# Minibinder variants against inosine-5'-monophosphate dehydrogenase

The target is inosine-5'-monophosphate dehydrogenase from Gemmatimonadota.

Target sequence: MLVSKRMTRDPVAVSPGQSLAEALRLTREHRIRHLPVVDGGELVGIVSDRDIRLAMPSPLAAADAEGEAFVRETPVSAIMAREVITIGPWDAVEDAARLLHRHRIGAVPVVDAHGRLLGILSEADVLGAFVELLGPAGASSRLEVAMDDRAGELARAMQVVGEERKVNVCSMMVPPGRPGDRRVAILHVNTIDPREVIQALESAGFEVGWPSLETDLRRGGGA

Starting binder sequence: NPDEDPGLRPLLPLARKLGMDEENYEKFDKKVIRYNKKLARVNELMYELRKTKSKKERKRKKEEVRRLVAEMEKIFLELWRMIKRAMQ

Predicted structure:
């Protein structure tokens, strides 16, 4: 399975001259720990929220005016790691999993042969890819169901699916999402033609992709 | 029928491939079993709901589904953390 098929394209990134304050804001807003640093589309570094905290003048500075001035006035380039562990788009997802493990990192940037940032592959993306590869045996369909990040929404979706005759949920996975983003549940249902299940979910207000939100077999190429 | 709905059993080979040691693999396997039992119960409840006409009984079964799904979400997060740890 190729990295290019599973990576997040157009990842949240910063430029070398952007402030640590902006980097921290992006990590909190998108609930990510690592930001690729790009210059002219090329990957030149990586910075984490932990790197910013460790660079503070003191542990207490994060909560006072000295810390606020430091993050406002310091560019990302001043603290970023310049030798970044990367992977290519044509590499296997299994190779990405080994890099994440060996180097104890939560995400790996994907670059082309010229060092241009193409995407990022997280632990969540790797797990999602392996689950798809190893999915339930037999005649089943993979669905992605987008929902509000609210208690009870997954149970509501399961109840909608369960009211279709002869359809069981073979597996259900809800990888940790970014806070503030919609959650995407991965469902496998025991039918090769899930269109009635999809219609029921859509009528209940869920956005559904088959096999994914990005790639949906119901969409024609010539529309 | 244990052969119809594998649930999260496909994650077991992944745990091995990532180098999870035997002690942690046994804990992981037990959590997968717990998850799969709850999934089987949810599917039973959904089947029963197709046949249940009483508004009171339908409400009770839907509430049990909500509880089971919330427990399954917690178990999945635990499994996810164990996979992350094995990847580190």
């Amino acid at each position: 399975m190729l990295v290019s098929k599973r990576m997040t394209r157009d990842p949240v990134a910063v430029s070398p001259g952007q402030s640590l304050a902006e980097a921290l804001r992006l990590t909190r807003e998108h609930r990510i720990r690592h930001l690729p640093v790009v210059d002219g589309g090329e990957l030149v570094g990586i910075v984490s929220d932990r790197d910013i905290r460790l660079a503070m003048p003191s542990p207490l500075a994060a909560a006072d005016a000295e810390g606020e001035a430091f993050v406002r006035e310091t560019p990302v380039s001043a603290i970023m790691a310049r030798e970044v562990i990367t992977i290519g788009p044509w590499d296997a997802v299994e190779d990405a999993a080994r890099l994440l493990h060996r180097h104890r990192i939560g995400a790996v940037p994907v670059v082309d042969a010229h060092g241009r940032l193409l995407g990022i592959l997280s632990e969540a993306d790797v797990l999602g890819a392996f689950v798809e590869l190893l999915g339930p045996a037999g005649a089943s369909s993979r669905l992605e169901v987008a929902m509000d990040d609210r208690a009870g929404e997954l149970a509501r979706a399961m109840q909608v699916v369960g009211e279709e005759r002869k359809v069981n949920v073979c597996s259900m996975m809800v990888p940790p999402g970014r806070p503030g983003d919609r959650r995407v549940a991965i469902l496998h249902v025991n039918t090769i033609d899930p269109r009635e299940v999809i219609q029921a979910l859509e009528s209940a207000g869920f956005e559904v992709g088959w096999p994914s939100l990005e790639t949906d077999l119901r969409r024609g190429g010539g529309a | 029928n244990p052969d119809e709905d594998p649930g999260l059993r496909p994650l077991l080979p992944l745990a091995r491939k990532l180098g999870m040691d035997e002690e942690n693999y046994e804990k992981f396997d037990k959590k997968v079993i717990r998850y799969n039992k709850k999934l089987a119960r949810v599917n039973e409840l959904m089947y029963e709901l197709r046949k249940t006409k009483s508004k009171k009984e339908r409400k009770r079964k839907k509430e049990e589904v909500r509880r089971l799904v919330a427990e399954m979400e917690k178990i999945f997060l635990e499994l996810w953390r164990m996979i992350k740890r094995a990847m580190q």

Every structure and binding outcome here comes from computation rather than measurement.

## The faces of helices 2 and 3

With the starting binder as the reference, would you expect V69I in helix 3 to destabilise the complex? Yes, the complex is predicted to be less stable. Binder V69 nestles against target L154, A155 and M158, while the isoleucine variant cannot be placed reliably. The site may lack room for an extra carbon, and valine stays.

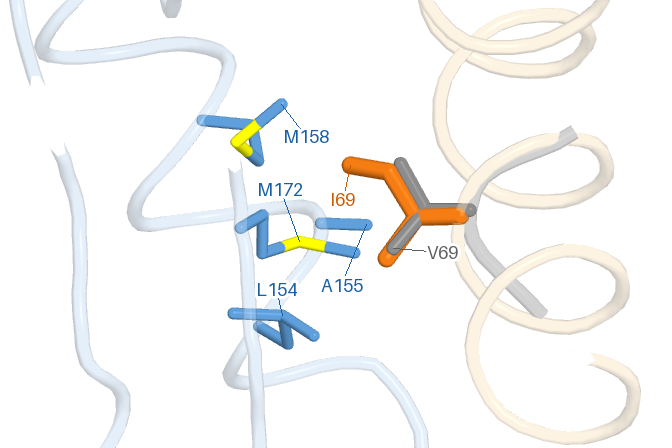
V69I is laid onto the reference pose near target L154, A155, M158 and M172, with the old side chain gray, the new one orange and target residues blue. Only one of the repeated predictions is pictured each time, with dashes for its possible hydrogen bonds; only those that persist from model to model count as bonds in the text.

Is N43S in helix 2 enhancing, neutral or detrimental for affinity? Strongly detrimental, in the prediction. Binder N43 rests against target N168 and hydrogen-bonds to the backbone of target V169. The variant has no dependable binding pose, perhaps because serine is too short to make that bond. Asparagine stays.

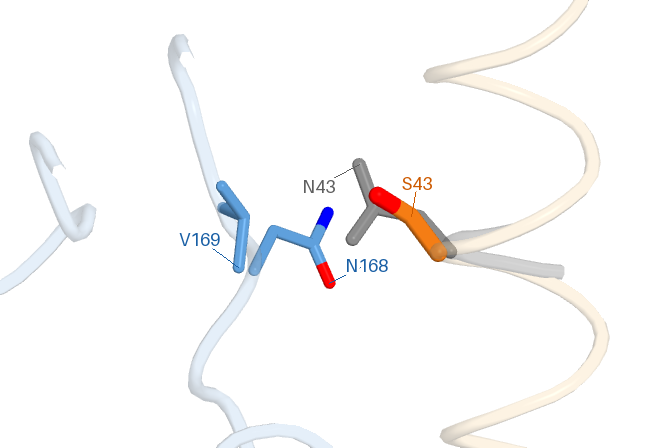
N43S is overlaid on the reference pose beside target N168 and V169.

## Helix 1 and the chain ends

What is the net effect on binding of P10W in helix 1 together with K62T in helix 3? A predicted loss. Binder P10 touches target L134, while binder K62 lies against target Q159 and hydrogen-bonds to it through the backbone. The variant's placement is uncertain, so neither the bulky tryptophan nor the shorter threonine can be singled out. Both are dropped.

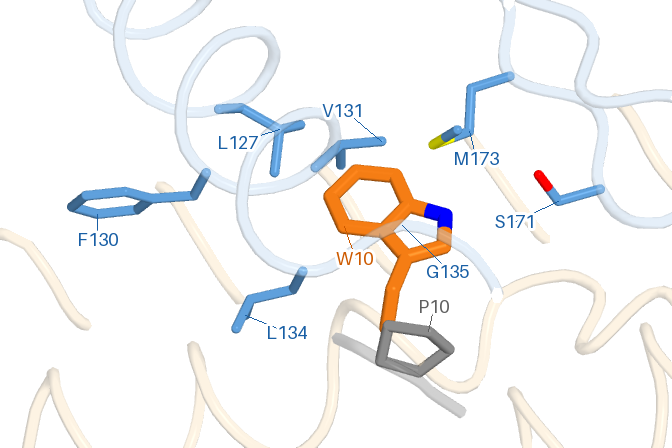
P10W is laid onto the reference pose near target F130, V131, L134 and M173.

Would you expect A86K, at the end of helix 3, to destabilise the complex? Yes, predicted stability falls. Binder A86 makes a backbone hydrogen bond to target H101, and the variant yields no trustworthy pose. Lysine has the same backbone groups, so its length or charge may be responsible. Alanine stays.

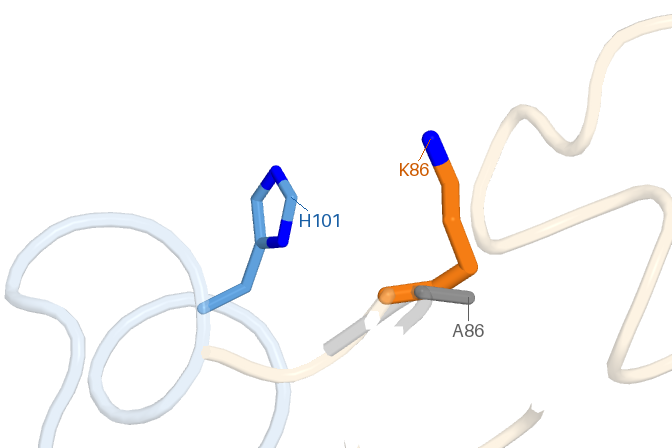
A86K is overlaid on the reference pose beside target H101.

How would you classify D5T in the N-terminal loop, combined with I83L in helix 3? Enhancing for predicted affinity, and this variant becomes the reference. Binder T5 touches target C170, as the aspartate does. Binder I83 has no consistent partner, whereas L83 reaches target L127. Binder L14, L18 and W80 also gain contacts with target L134, F130 and G128, respectively. Leucine's shape may seat this hydrophobic patch better, though the step isolates neither mutation.

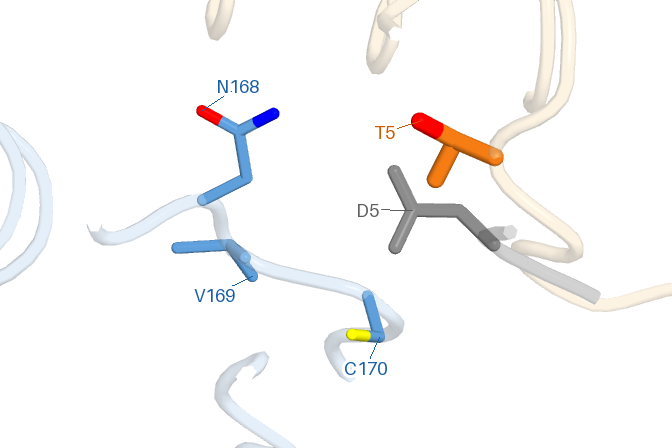
D5T is shown with target N168, V169 and C170.

What happens to binding when the reference takes L18H in helix 1 and Y35I in helix 2? A large predicted loss. Binder L18 lies against target F130, but H18 only grazes target A124. Binder Y35 hydrogen-bonds to the backbone of target M172, while I35 finds no steady partner. The pose shifts, separating binder L14 from target F130 and L134, and binder W80 from target L127. Disturbed hydrophobic packing is a plausible cause, and either mutation could contribute. Neither is kept.

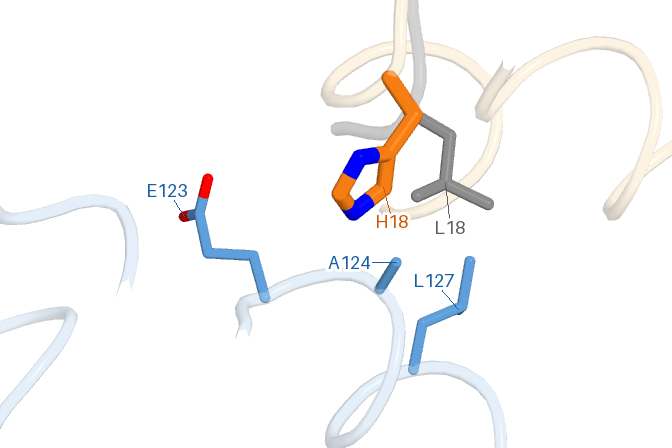
L18H is shown near target E123, A124 and L127, with the old binder laid onto the new pose.

Would you expect P10V in helix 1 with L83F in helix 3 to destabilise the complex? Yes, the modelled complex is less stable. Binder V10 keeps proline's contact with target L134 and adds target V131. Binder F83 gives up leucine's contact with target L127 and only brushes target F130. The contacts gained earlier by binder L14, L18 and W80 disappear. The ring may fit poorly, or proline's rigidity may be missed. The reference stands.

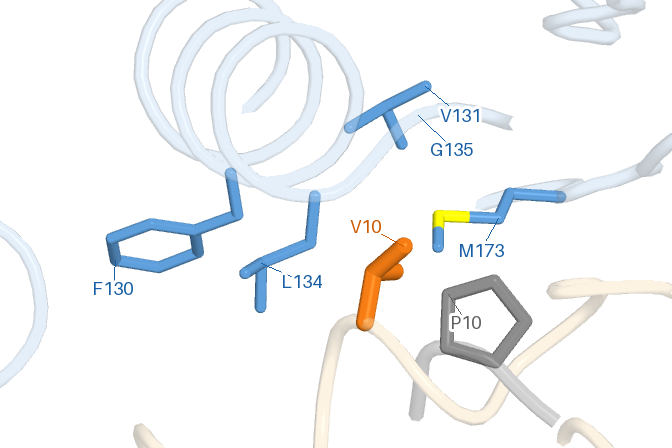
P10V is shown with target F130, V131, L134, G135 and M173.

Is D3F in the N-terminal loop enhancing, neutral or detrimental? Enhancing, by prediction, and it is carried forward. Binder D3 has no regular target contact, and F3 only skims target N168. Its neighbours gain more: binder P2 makes a backbone hydrogen bond to target N168, and binder T5 bonds to the backbone of target C170. The benefit may therefore come from how the loop settles.

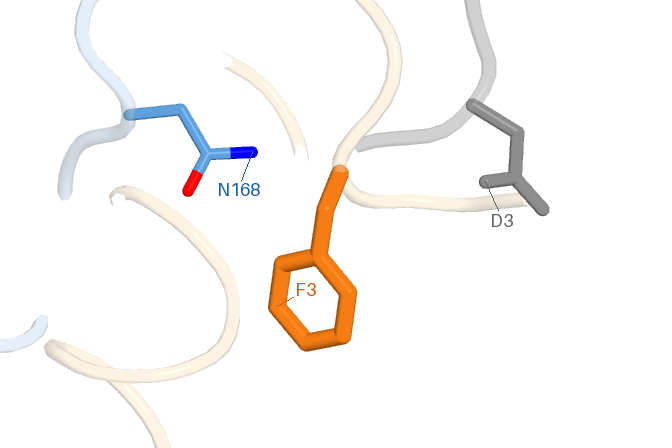
D3F is shown beside target N168, with the old binder laid onto the new pose.

## Around target M172 and Q159

What is the net effect of L8F in the N-terminal loop with Y35L in helix 2? A loss in predicted binding. Binder L8 touches target M173, whereas F8 meets target M172. Binder L35 cannot make tyrosine's hydrogen bond and has no steady target contact. Binder P10 and L11 gain target L134, but binder F76 loses target P175. These mixed changes do not reveal which mutation is responsible, and both are dropped.

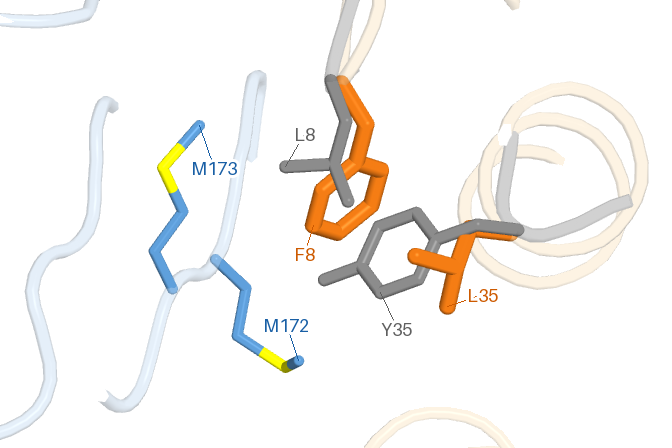
L8F and Y35L are shown with target M172 and M173.

Would you expect V65N in helix 3 to destabilise the complex? No, predicted stability stays about the same. Binder V65 sits against target Q159, while N65 lightly touches target A155 and Q159. Valine's packing here appears to contribute little. The reference keeps V65.

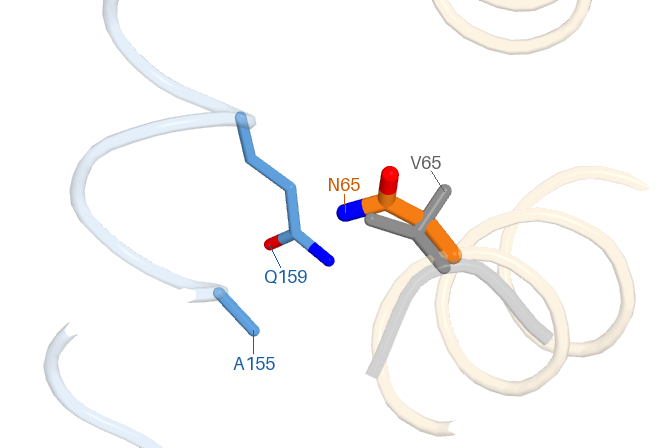
V65N is shown beside target A155 and Q159.

How would you classify the effect of M72W, in helix 3, on affinity? Detrimental, as modelled. Binder M72 contacts target M172, and W72 reaches target M158 as well. Elsewhere, binder G7 loses its backbone hydrogen bond with target C170, binder P6 leaves target P136, and binder W80 leaves target A124. The large, rigid ring may gain its local contact by wedging other parts of the interface apart. Methionine stays.

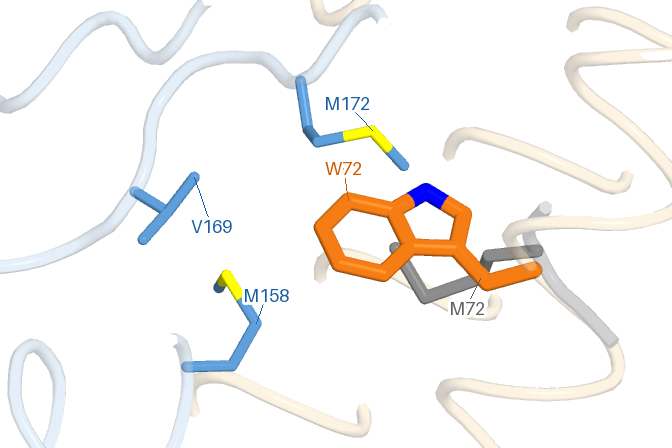
M72W is shown with target M158, V169 and M172.

## Along the target helices

What does L14M in helix 1 do to binding overall? It has essentially no predicted effect. Binder L14 lies against target F130 and L134. Methionine keeps both and adds target V131, while binder W80 loses target A124. Either hydrophobic side chain seems to serve, and the reference keeps leucine.

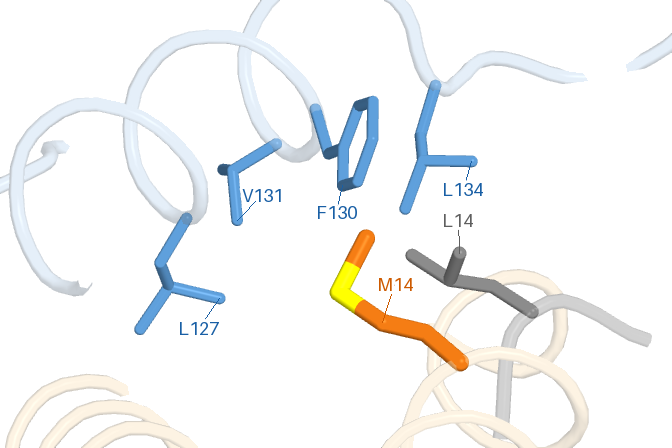
L14M is shown with target L127, F130, V131 and L134.

Would you expect L8G in the N-terminal loop with M46F in helix 2 to destabilise the complex? No, it is predicted to be stabilised, and both mutations enter the reference. Binder F46 retains methionine's contacts with target Q159 and G162 and adds target M158. Since target G162 has no side chain, it plausibly leaves room for a flat ring. Binder G8 gives up leucine's contact with target M173, but binder L11 takes it over, and binder P10 and L11 gain target L134. Either mutation, or both, could supply the gain.

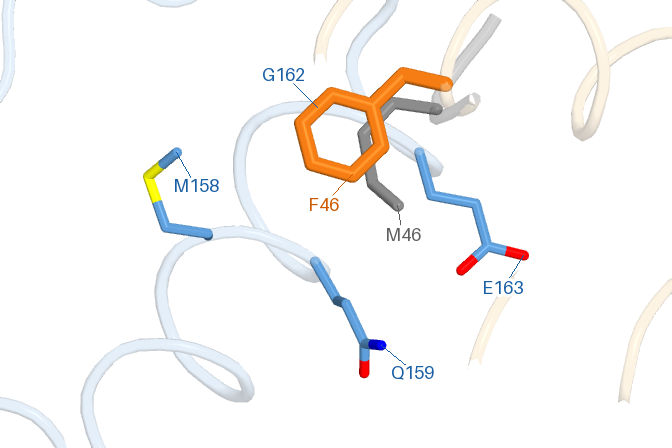
M46F is shown with target M158, Q159, G162 and E163.

Is K84E in helix 3 enhancing, neutral or detrimental? Neutral for predicted affinity. Binder K84 leans on target L127, which E84 only grazes. Neither forms a salt bridge with the target, which may be why reversing the charge matters little. Lysine stays.

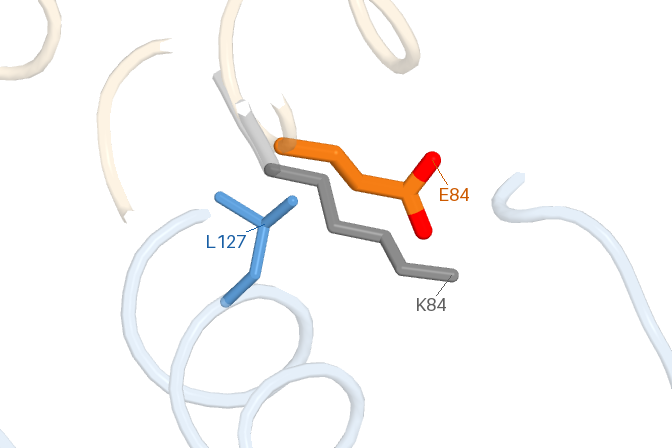
K84E is shown beside target L127.

## Helix 2 and the target strand

What is the net effect on binding of Y35Q in helix 2? A predicted gain, and the mutation is kept. Binder Y35 hydrogen-bonds to the backbone of target M172, whereas Q35 hardly reaches that residue. Binder L39 gains target S171, and binder R50 gains target E163 while losing its bond to the backbone of target V167. Binder L11 and L18 lose target L134 and F130, respectively. The contacts do not clearly explain the gain. Tyrosine's bond appears dispensable, so its loss alone is unlikely to explain the Y35I and Y35L steps.

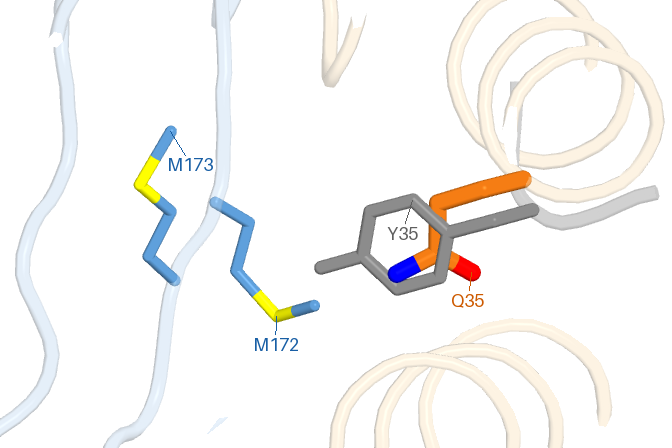
Y35Q is shown with target M172 and M173.

## The whole interface

The best design carries D3F, D5T, L8G, Y35Q, M46F and I83L, and its predicted binding is far better than that of the starting binder.

Best design sequence: NPFETPGGRPLLPLARKLGMDEENYEKFDKKVIRQNKKLARVNELFYELRKTKSKKERKRKKEEVRRLVAEMEKIFLELWRMLKRAMQ

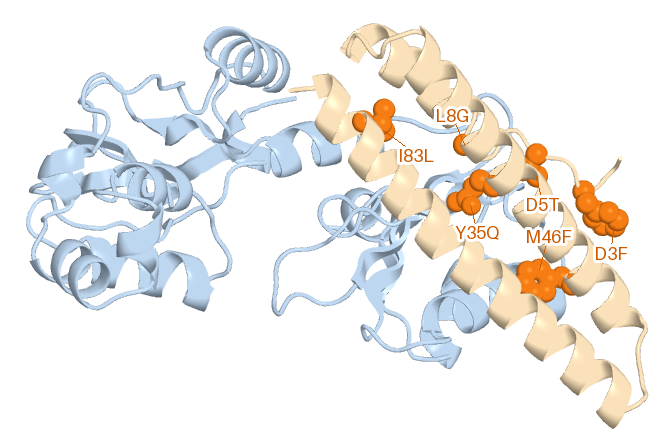
The final complex shows the target in pale blue and the binder in pale orange, with side chains that differ from the start as orange spheres.

Along the target strand and the loop before it, the predictions favor hydrogen bonds to the backbone: binder T5 and G7 with target C170, and binder N43 with target V169. Hydrophobic binder L11, L39, M72 and F76 cover the same stretch. Phenylalanine is preferred to aspartate at binder position 3, and glutamine to tyrosine at 35, although neither makes much direct contact.

On the target helix bearing M158, they favor a compact valine at binder position 69 and phenylalanine at 46, the latter tested only alongside G8. Binder R58 and E73 add salt bridges to target E163 and R183. The patch of target L127, F130 and L134 suits hydrophobic partners: leucine or methionine at binder position 14, along with W80, L83 and M87. Binder positions 65 and 84 tolerate the polar replacements tried.

The predictions argue most clearly against shortening binder N43 to serine, and also against extra bulk at 69 or 72 and lysine at 86. Replacing binder P10, or introducing F8, H18, I35, L35, T62 or F83, deserves caution too, though each of those losses comes from a pair of mutations.